# Fitting a minibinder to an acyl-CoA thioesterase

The starting design was a 93-residue minibinder that laid a four-stranded sheet and its loops against an acyl-CoA thioesterase from Pseudomonadota. All structures and effects described here came from computer prediction, and real binding may differ.

Target sequence: MNPHVFDQAIALTATADGEYTGATSPAYANMVGPFGGITAATVLNAVMLHPALLGEPLSLTVNFCAAMADGPFTVSAQPVRTNRSTQHWVMAVTQITASGDTETVVTASAVTAARRETWS

Starting binder sequence: HEVKRLNIKFDLGPPFVPVEEIVFDPESGRYLHSFYLFVFTRDEKRIEEVKKRVEKRAEEAKKEYPEIEDVKVSFHLAKHFLMTAVTFILRPS

Predicted complex (target, then binder):
Amino acid sequence: MNPHVFDQAIALTATADGEYTGATSPAYANMVGPFGGITAATVLNAVMLHPALLGEPLSLTVNFCAAMADGPFTVSAQPVRTNRSTQHWVMAVTQITASGDTETVVTASAVTAARRETWS
Amino acid sequence: HEVKRLNIKFDLGPPFVPVEEIVFDPESGRYLHSFYLFVFTRDEKRIEEVKKRVEKRAEEAKKEYPEIEDVKVSFHLAKHFLMTAVTFILRPS
Repeated sequence: MNPHVFDQAIALTATADGEYTGATSPAYANMVGPFGGITAATVLNAVMLHPALLGEPLSLTVNFCAAMADGPFTVSAQPVRTNRSTQHWVMAVTQITASGDTETVVTASAVTAARRETWS
Repeated sequence: HEVKRLNIKFDLGPPFVPVEEIVFDPESGRYLHSFYLFVFTRDEKRIEEVKKRVEKRAEEAKKEYPEIEDVKVSFHLAKHFLMTAVTFILRPS
């Protein structure tokens, strides 16, 4: 796998804390299988880029609510609960329809934690 | 159209729940049932173990579920995680 292509496919531009813009990647347009995975990885990347991030990802849950159109999208990621060693995150991906309406195409949640070097 | 969900577990450590997606691929005319497995490690030995477990389970599942026509496995390493995509291509119902 060319890691340059994957990093570009999940790239996001911050417009505010926890608000990002991105676009679907033409590099994955003809591949069987990983398009939803690219979207899920992009949503996780939004958490990783957030300035309030505590620790590292522990879990990720993603709901593919509607078909995602090719082109631009917005990702939101918010730390909705911060504990001593964990954070709980909610995320969404939205797109603007042709009529100008905002449509939620993905919802997600994650947990991050202060991690030890060993998994235990 | 109802698409049968594959009940496949990838034993990558507890607790683990893969991200799943079922879509229709108009190019092939097949339903795809994809499992996206996120492993939050940069340890090369752990990554190699995950790859072996995923590939073995994908081959076993192909034999276990006659509705599976084929399987595609890919591994995508990002800065903070390994994402594994396992896509089962389903025979027409």

Residues below belong to the binder unless marked as the target's. On the first strand, Val19 lay against target Leu60, Val62 and Phe64, and Glu21 hydrogen bonded to the backbone of target Gly36. On the second, Tyr36 and Phe38 covered a helical stretch rich in glycine and alanine. Phe40 and Phe81 reached from loops toward target Leu44, while the third and fourth strands met target Phe6, Tyr28 and the region around Pro34.

## The second strand

The first mutant changed tyrosine 36 to proline and was predicted to weaken binding. Tyr36 had hydrogen bonded to the backbone of target Gly33 and covered target Pro34, Gly36, Gly37 and Phe64. Proline reached only target Gly37, and Val19, Glu21 and Phe38 lost contacts too. Glycines leave backbone exposed, which suits a flat ring tipped with a hydroxyl. Proline lacks that reach and probably disturbed the strand as well.

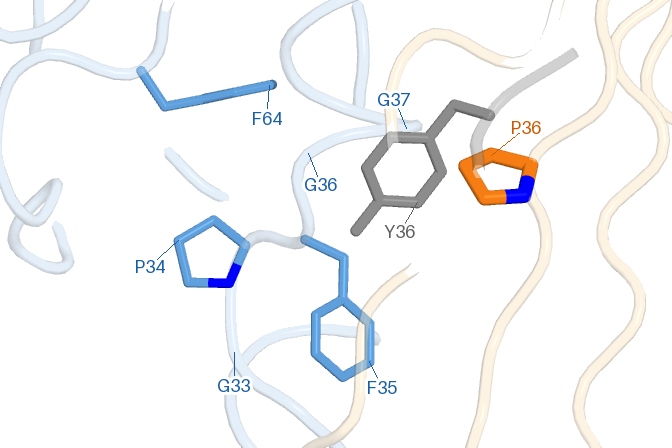
Tyrosine 36 to proline near target Gly33, Gly37 and Phe64, with the old side chain gray, the new one orange and target residues blue. Each close-up shows one of several predicted models, with close polar atoms joined by dashes; the text counts only contacts that most of the models share.

Phenylalanine 38 to isoleucine, phenylalanine 40 to leucine and alanine 78 to tyrosine together lowered predicted affinity sharply. Originally, Phe38 had rested on target Ala40, Ala41, Leu44 and Leu60, Phe40 on target Leu44 and Pro57, and Ala78 on target Phe6. The mutant could not be placed reliably on the target, so neither new contacts nor individual blame could be assigned.

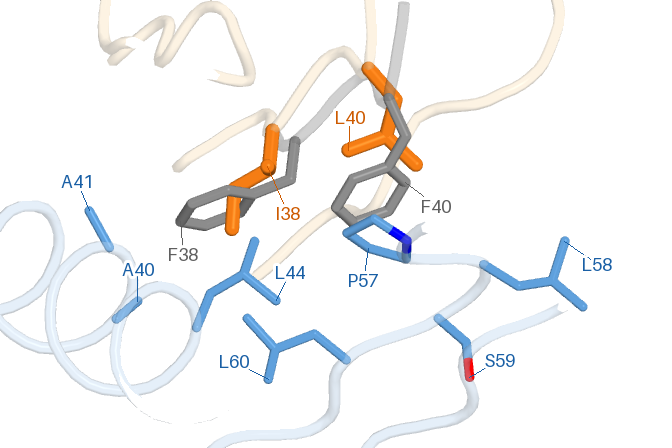
Phenylalanine 38 to isoleucine and phenylalanine 40 to leucine, near target Ala40, Leu44, Pro57 and Leu60.

With serine 34 changed to threonine, the design underperformed in silico. Serine had grazed target Gly33, whereas threonine made no lasting contact. Tyr36 also left target Phe64, and Thr87 left target Gly33. Branching so close to the backbone may have hindered the sheet from settling there.

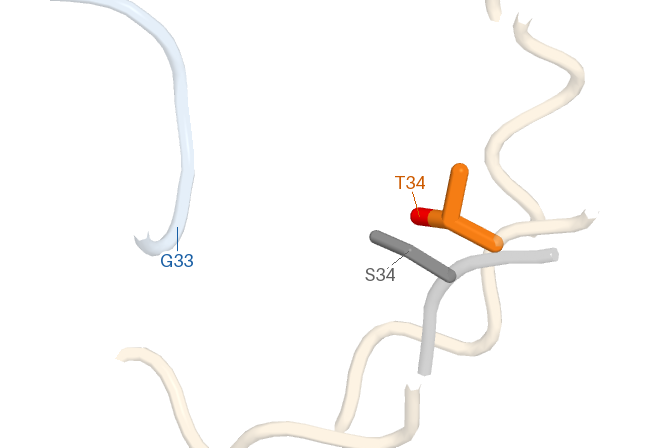
Serine 34 to threonine beside target Gly33.

Serine 34 to asparagine, proline 66 to glutamate and histidine 80 to lysine were jointly predicted to strengthen binding, and this mutant became the running best. Asn34 hydrogen bonded to the backbone of target Gly33, which serine had only brushed. Lys80 lay on target Met48 as histidine had, and position 66 stayed out of contact. Val17 gained target Ser59 and Leu60, and Phe40 gained target Met48, although Val19, Tyr36 and Phe38 gave up some packing. The new hydrogen bond was a plausible contributor, but its effect was not isolated.

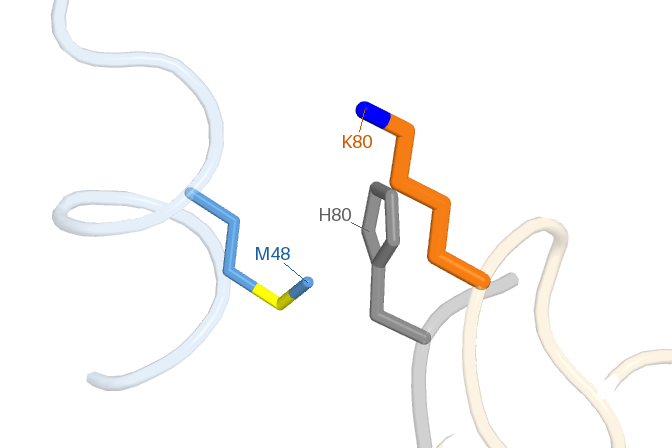
Histidine 80 to lysine beside target Met48.

Changing histidine 33 to glutamine left predicted affinity about the same, and the edit was not kept. Neither side chain engaged the target steadily. Side chains alternate faces along a strand, so this one probably pointed away from the interface.

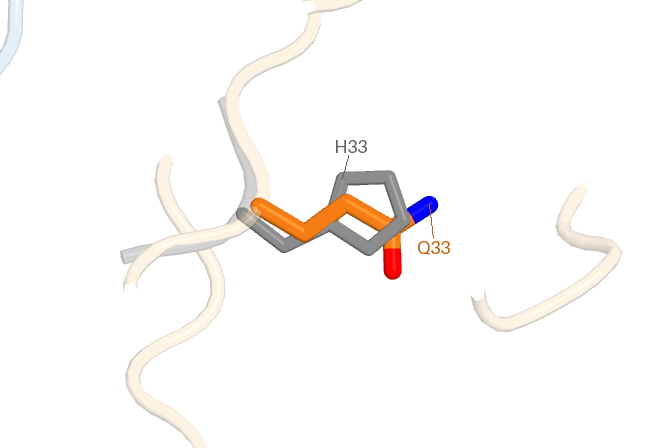
Histidine 33 to glutamine, with no target residue close enough to draw.

## The outer strands and neighboring loops

Proline 18 to serine outperformed the running best in silico and was carried forward. Both residues only skimmed target Leu60, and His76 lost its contact with target Tyr28, so the contacts did not explain the gain. Serine restores the backbone NH that proline lacks, which may have steadied the first strand.

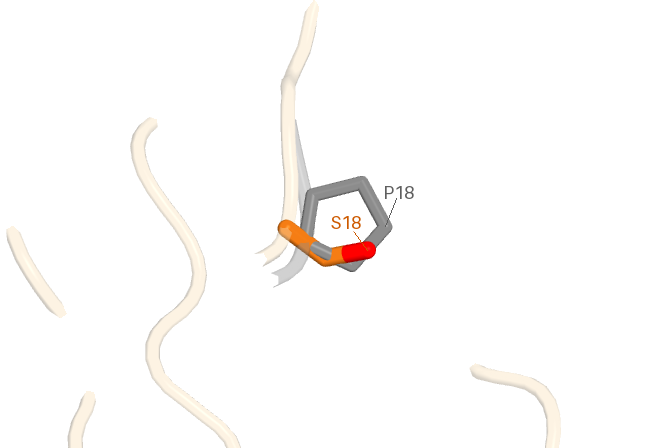
Proline 18 to serine, with no target residue near enough to show.

The next mutant combined aspartate 25 to alanine, phenylalanine 81 to isoleucine and alanine 85 to phenylalanine. It was expected to be a much weaker binder. Phe81 had spanned target Phe6, Ile10, Ala41 and Leu44, but isoleucine merely grazed Phe6 and Ile10 of that patch. Phe85 pressed on target Gly33 and Pro34, where alanine had just brushed the proline, and position 25 remained marginal to target Val32. Ala78 picked up target Asp7, while Lys80 left target Met48. Poorer filling at position 81 and crowding at 85 were both possible causes.

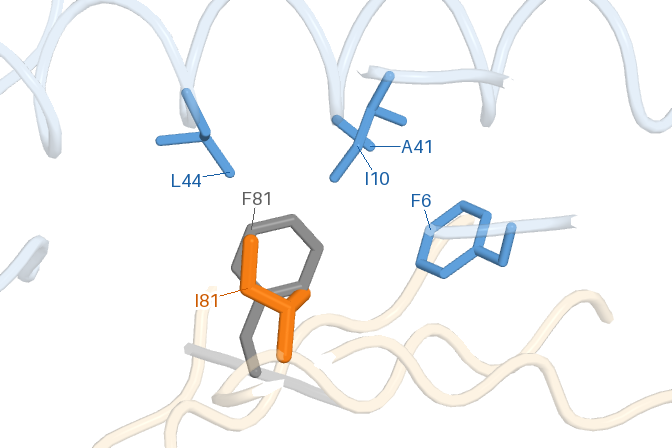
Phenylalanine 81 to isoleucine among target Phe6, Ile10, Ala41 and Leu44.

Predicted affinity decreased with aspartate 25 to glutamine, phenylalanine 38 to leucine and alanine 78 to serine. Positions 25 and 78 kept their contacts with target Val32 and Phe6, respectively. Leu38, however, retained only target Ala41, giving up target Ala40, Leu44 and Leu60. Phe40 and Lys80 both came off target Met48. Gains elsewhere, including a hydrogen bond from Lys80 to target Asn45, did not compensate. Leucine was probably too small to bridge the target's helix and strand.

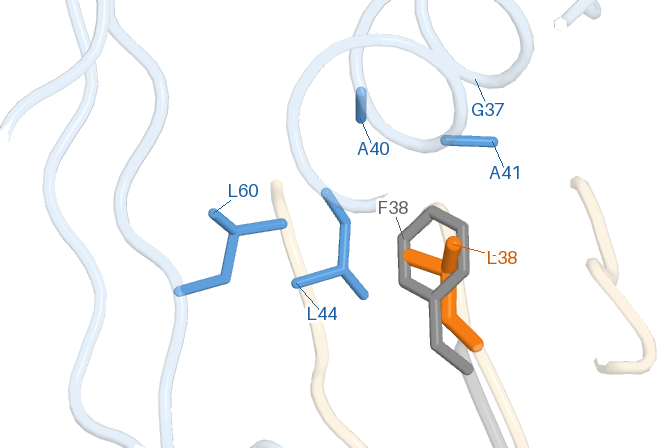
Phenylalanine 38 to leucine near target Ala40, Ala41, Leu44 and Leu60.

Alanine 85 to proline, made alone, was predicted to weaken binding. Alanine's light touch on target Pro34 disappeared. That loss was small, so the larger cost may have come from placing proline in the fourth strand, where it restricts the backbone and removes a hydrogen bond donor.

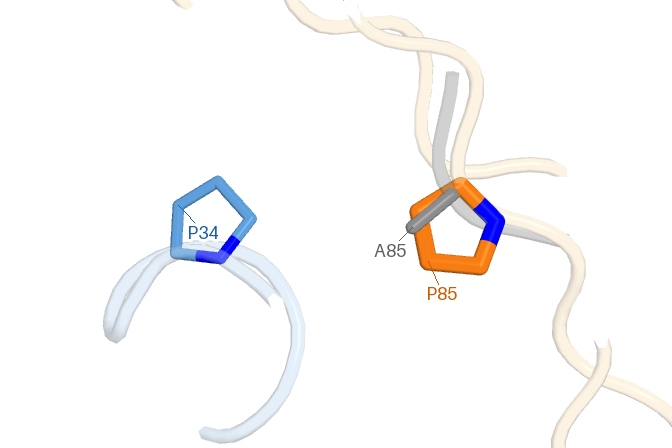
Alanine 85 to proline opposite target Pro34.

A mutant carrying valine 19 to leucine, aspartate 25 to glutamate and alanine 85 to phenylalanine underperformed badly in silico. Valine had covered target Leu60, Val62 and Phe64, while leucine held only the first of these. Glu25 lost the faint contact with target Val32, and Phe85 again pressed on target Gly33 and Pro34. Phe40 reached target Glu56, but Glu21 left target Phe64 and Phe81 left target Leu44. The ring at position 85 may have propped the surfaces apart, although it was never tested alone.

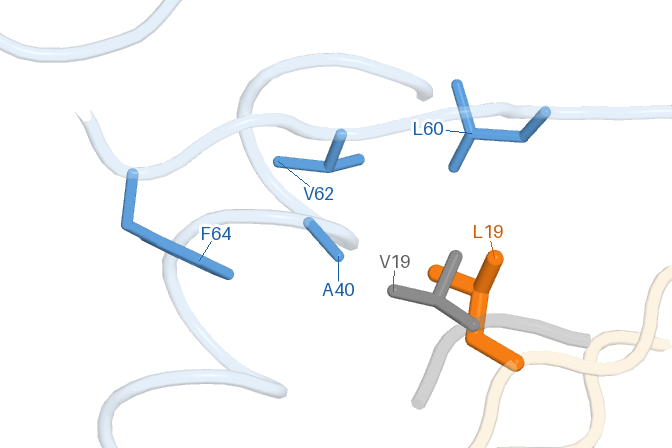
Valine 19 to leucine near target Leu60, Val62 and Phe64.

Histidine 1 to glycine, alanine 78 to glycine and alanine 85 to valine increased predicted affinity, and all were carried into the new running best. Position 1 stayed clear of the target. Val85 sat against target Pro34, which alanine had scarcely reached. Gly78 only skimmed target Phe6 and Asp7, having given up alanine's firmer contact with the ring. Nearby, His76 regained target Tyr28, Lys79 met target Asp7, and Met83 reached target Ile38. Valine suits strands and may have filled a small gap, while glycine may have let the loop settle. Their contributions could not be separated.

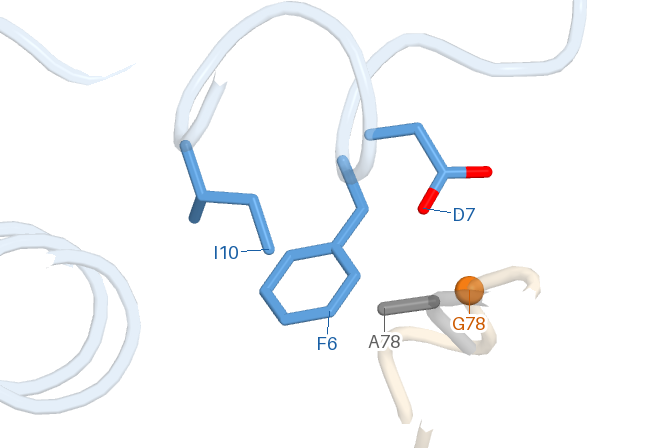
Alanine 78 to glycine near target Phe6, Asp7 and Ile10.

Glutamate 21 to asparagine, arginine 57 to glutamate and lysine 79 to glutamate made little difference to predicted binding and were not retained. Asn21 still lay on target Phe64, and position 57, in the binder's helix, remained out of contact. Glu79 kept lysine's packing and backbone hydrogen bond with target Asp7, despite bringing like charges together. A bond made by the backbone can survive a change of side chain, which may explain the tolerance.

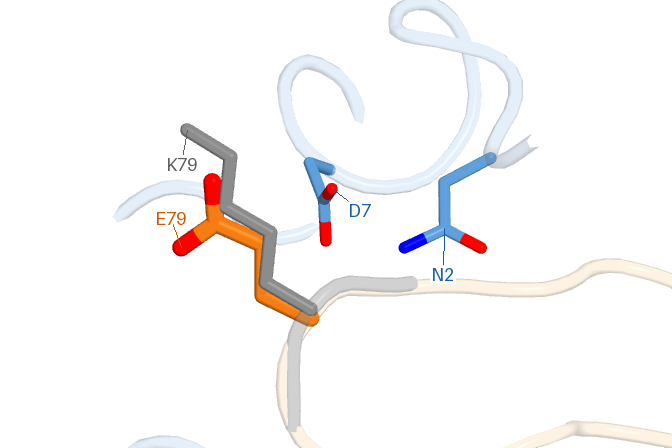
Lysine 79 to glutamate near target Asn2 and Asp7.

## The hydrophobic center

Valine 17 to tryptophan, leucine 32 to isoleucine and phenylalanine 40 to leucine gave what was expected to be a weaker binder. Val17 had run along the target strand from Pro57 to Leu60. Tryptophan added a hydrogen bond to the backbone of target Leu58 but no longer reached target Leu60. Ile32 preserved the contact with target Val32, while Leu40 traded target Leu44, Met48 and Pro57 for target Glu56. Phe38 also lost target Leu44 and Leu60, suggesting that the edits had unsettled the central packing.

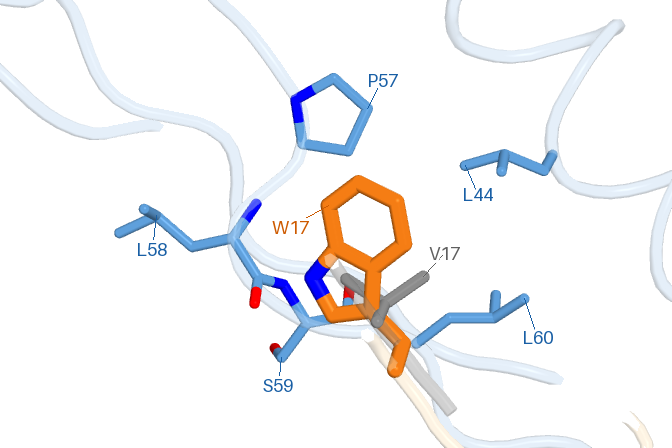
Valine 17 to tryptophan along target Pro57, Leu58, Ser59 and Leu60.

Predicted affinity fell steeply with glutamate 21 to tyrosine, tyrosine 36 to histidine and phenylalanine 38 to methionine. Tyr21 stayed on target Phe64 and added a hydrogen bond to the backbone of target Gly37. His36, however, touched only that glycine, losing the bond to target Gly33 and the packing on target Gly36 and Phe64. Met38 kept the contacts with the target helix but missed target Leu60. The new bond evidently could not offset these losses, and Val19, Asp25 and Phe40 shed contacts as well.

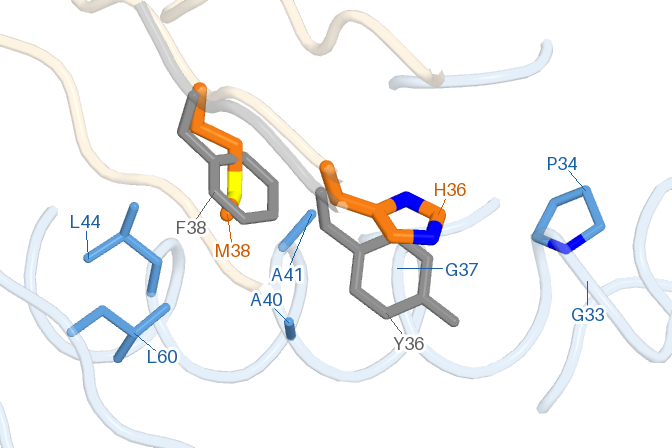
Phenylalanine 38 to methionine and tyrosine 36 to histidine, near target Gly33, Gly37, Ala40, Leu44 and Leu60.

Phenylalanine 38 to leucine, lysine 79 to asparagine and methionine 83 to asparagine were together predicted to weaken binding greatly. Once more, Leu38 held only target Ala41. Asn79 added a side-chain hydrogen bond to target Asp7 alongside the backbone one. Asn83 retained target Phe6 but lost target Gly37 and Ile38, which the longer, nonpolar methionine had reached. Here too, an extra polar bond seemed a poor exchange for hydrophobic coverage.

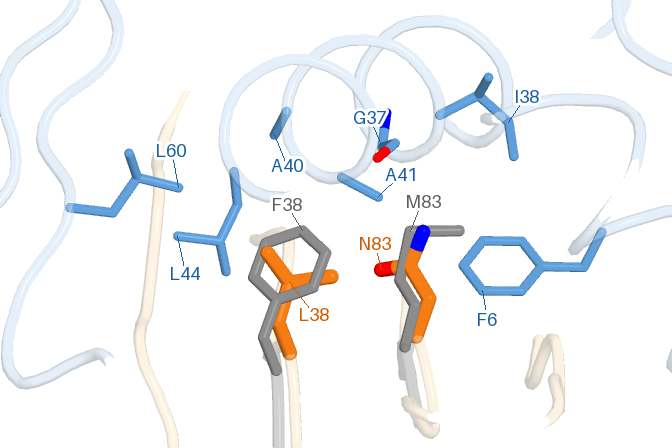
Phenylalanine 38 to leucine and methionine 83 to asparagine, near target Phe6, Ile38, Ala41 and Leu44.

## The rim of the interface

The mutant with proline 15 to glycine, phenylalanine 24 to methionine and lysine 79 to glutamate performed about as well in silico as the running best, which stayed in place. Pro15 had only brushed target Glu56 and Pro57, and Phe24 target Val32. These contacts vanished, as did that of Asp25 with target Val32. Glu79 again preserved the backbone hydrogen bond to target Asp7. The lost peripheral contacts apparently contributed little.

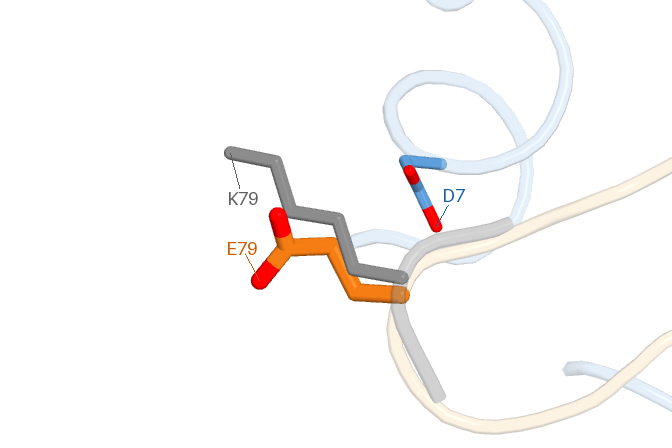
Lysine 79 to glutamate beside target Asp7.

Predicted affinity was essentially unchanged by asparagine 7 to proline, glutamate 21 to asparagine and glutamate 27 to lysine, so these edits were set aside. Loop positions 7 and 27 had no stable contact before or after, and Asn21 kept glutamate's place on target Phe64. Asn34 packed against target Gly33, while Phe38 slipped off target Leu60. Position 21 did not appear to need its charge.

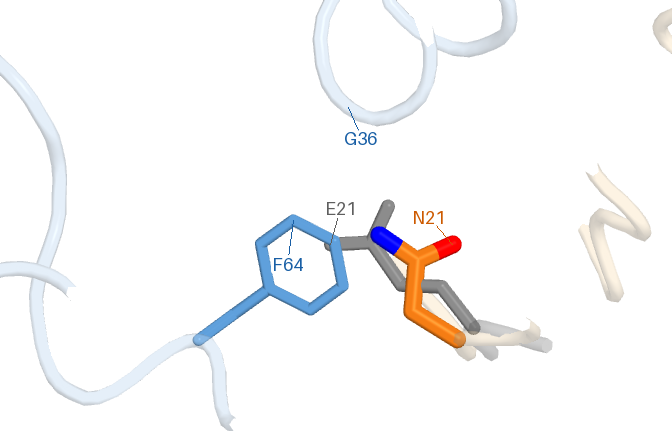
Glutamate 21 to asparagine near target Gly36 and Phe64.

Phenylalanine 40 to methionine had no clear effect on predicted binding and was not adopted. Methionine kept the ring's contacts with target Leu44 and Pro57, although both it and Phe81 lost target Met48. A flexible nonpolar chain seemed sufficient in this loop.

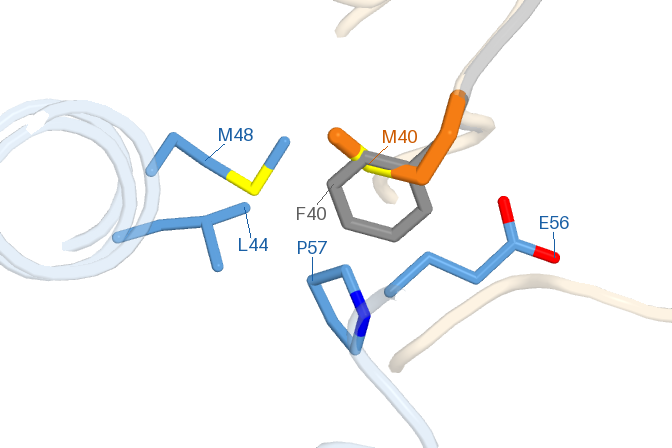
Phenylalanine 40 to methionine near target Leu44, Met48 and Pro57.

Changing phenylalanine 40 to valine gave a mutant expected to bind about as well as the running best, which it did not replace. Valine held target Met48 and Pro57 but not Leu44. Phe81 shifted from target Met48 to Asn45, and Lys80 hydrogen bonded to that asparagine. Position 40 thus appeared not to require a ring, and the earlier results with leucine there could have owed much to the accompanying edits.

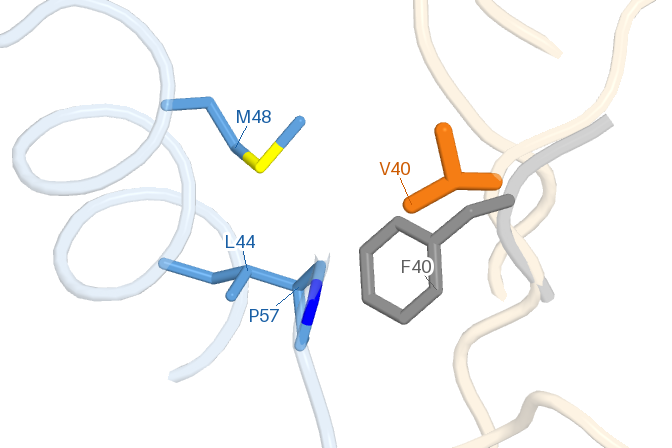
Phenylalanine 40 to valine near target Leu44, Met48 and Pro57.

## The complete interface

The best design overall carried Gly1, Ser18, Asn34, Glu66, Gly78, Lys80 and Val85. It was expected to be a much stronger binder than the starting design, and its interface was modelled with confidence.

Final binder sequence: GEVKRLNIKFDLGPPFVSVEEIVFDPESGRYLHNFYLFVFTRDEKRIEEVKKRVEKRAEEAKKEYEEIEDVKVSFHLGKKFLMTVVTFILRPS

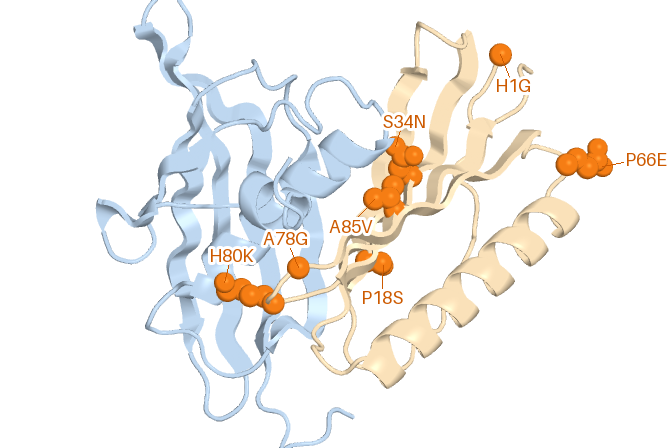
The final complex, with the target pale blue, the binder pale orange and side chains that differ from the start shown as orange spheres.

The predictions favored broad hydrophobic coverage of this target, centered on aromatic side chains. Tyr36 covered the glycine-rich surface and bonded to the backbone of target Gly33, Phe38 bridged target Ala40, Ala41, Leu44 and Leu60, and Phe81 joined the target's Phe6 and Leu44 patches. Every mutant that replaced one of these rings lost predicted affinity, though only position 36 was tested alone. Around them, the favored residues were compact valines at 17 and 19 against the target strand, methionine at 83 reaching target Ile38, and valine at 85 against target Pro34.

Serine was preferred to proline at 18. Asn34 and Gly78 arrived with other edits and were less certain preferences, particularly as the Asn34 hydrogen bond was not evident in the final model. Position 40 accepted methionine or valine, position 21 accepted asparagine, and position 79 tolerated either charge while its backbone held target Asp7. The predictions argued against proline at 36 or 85, threonine at 34 and, more tentatively, a bulky ring at 85. Above all, they disfavored giving up central packing, even in return for a new hydrogen bond.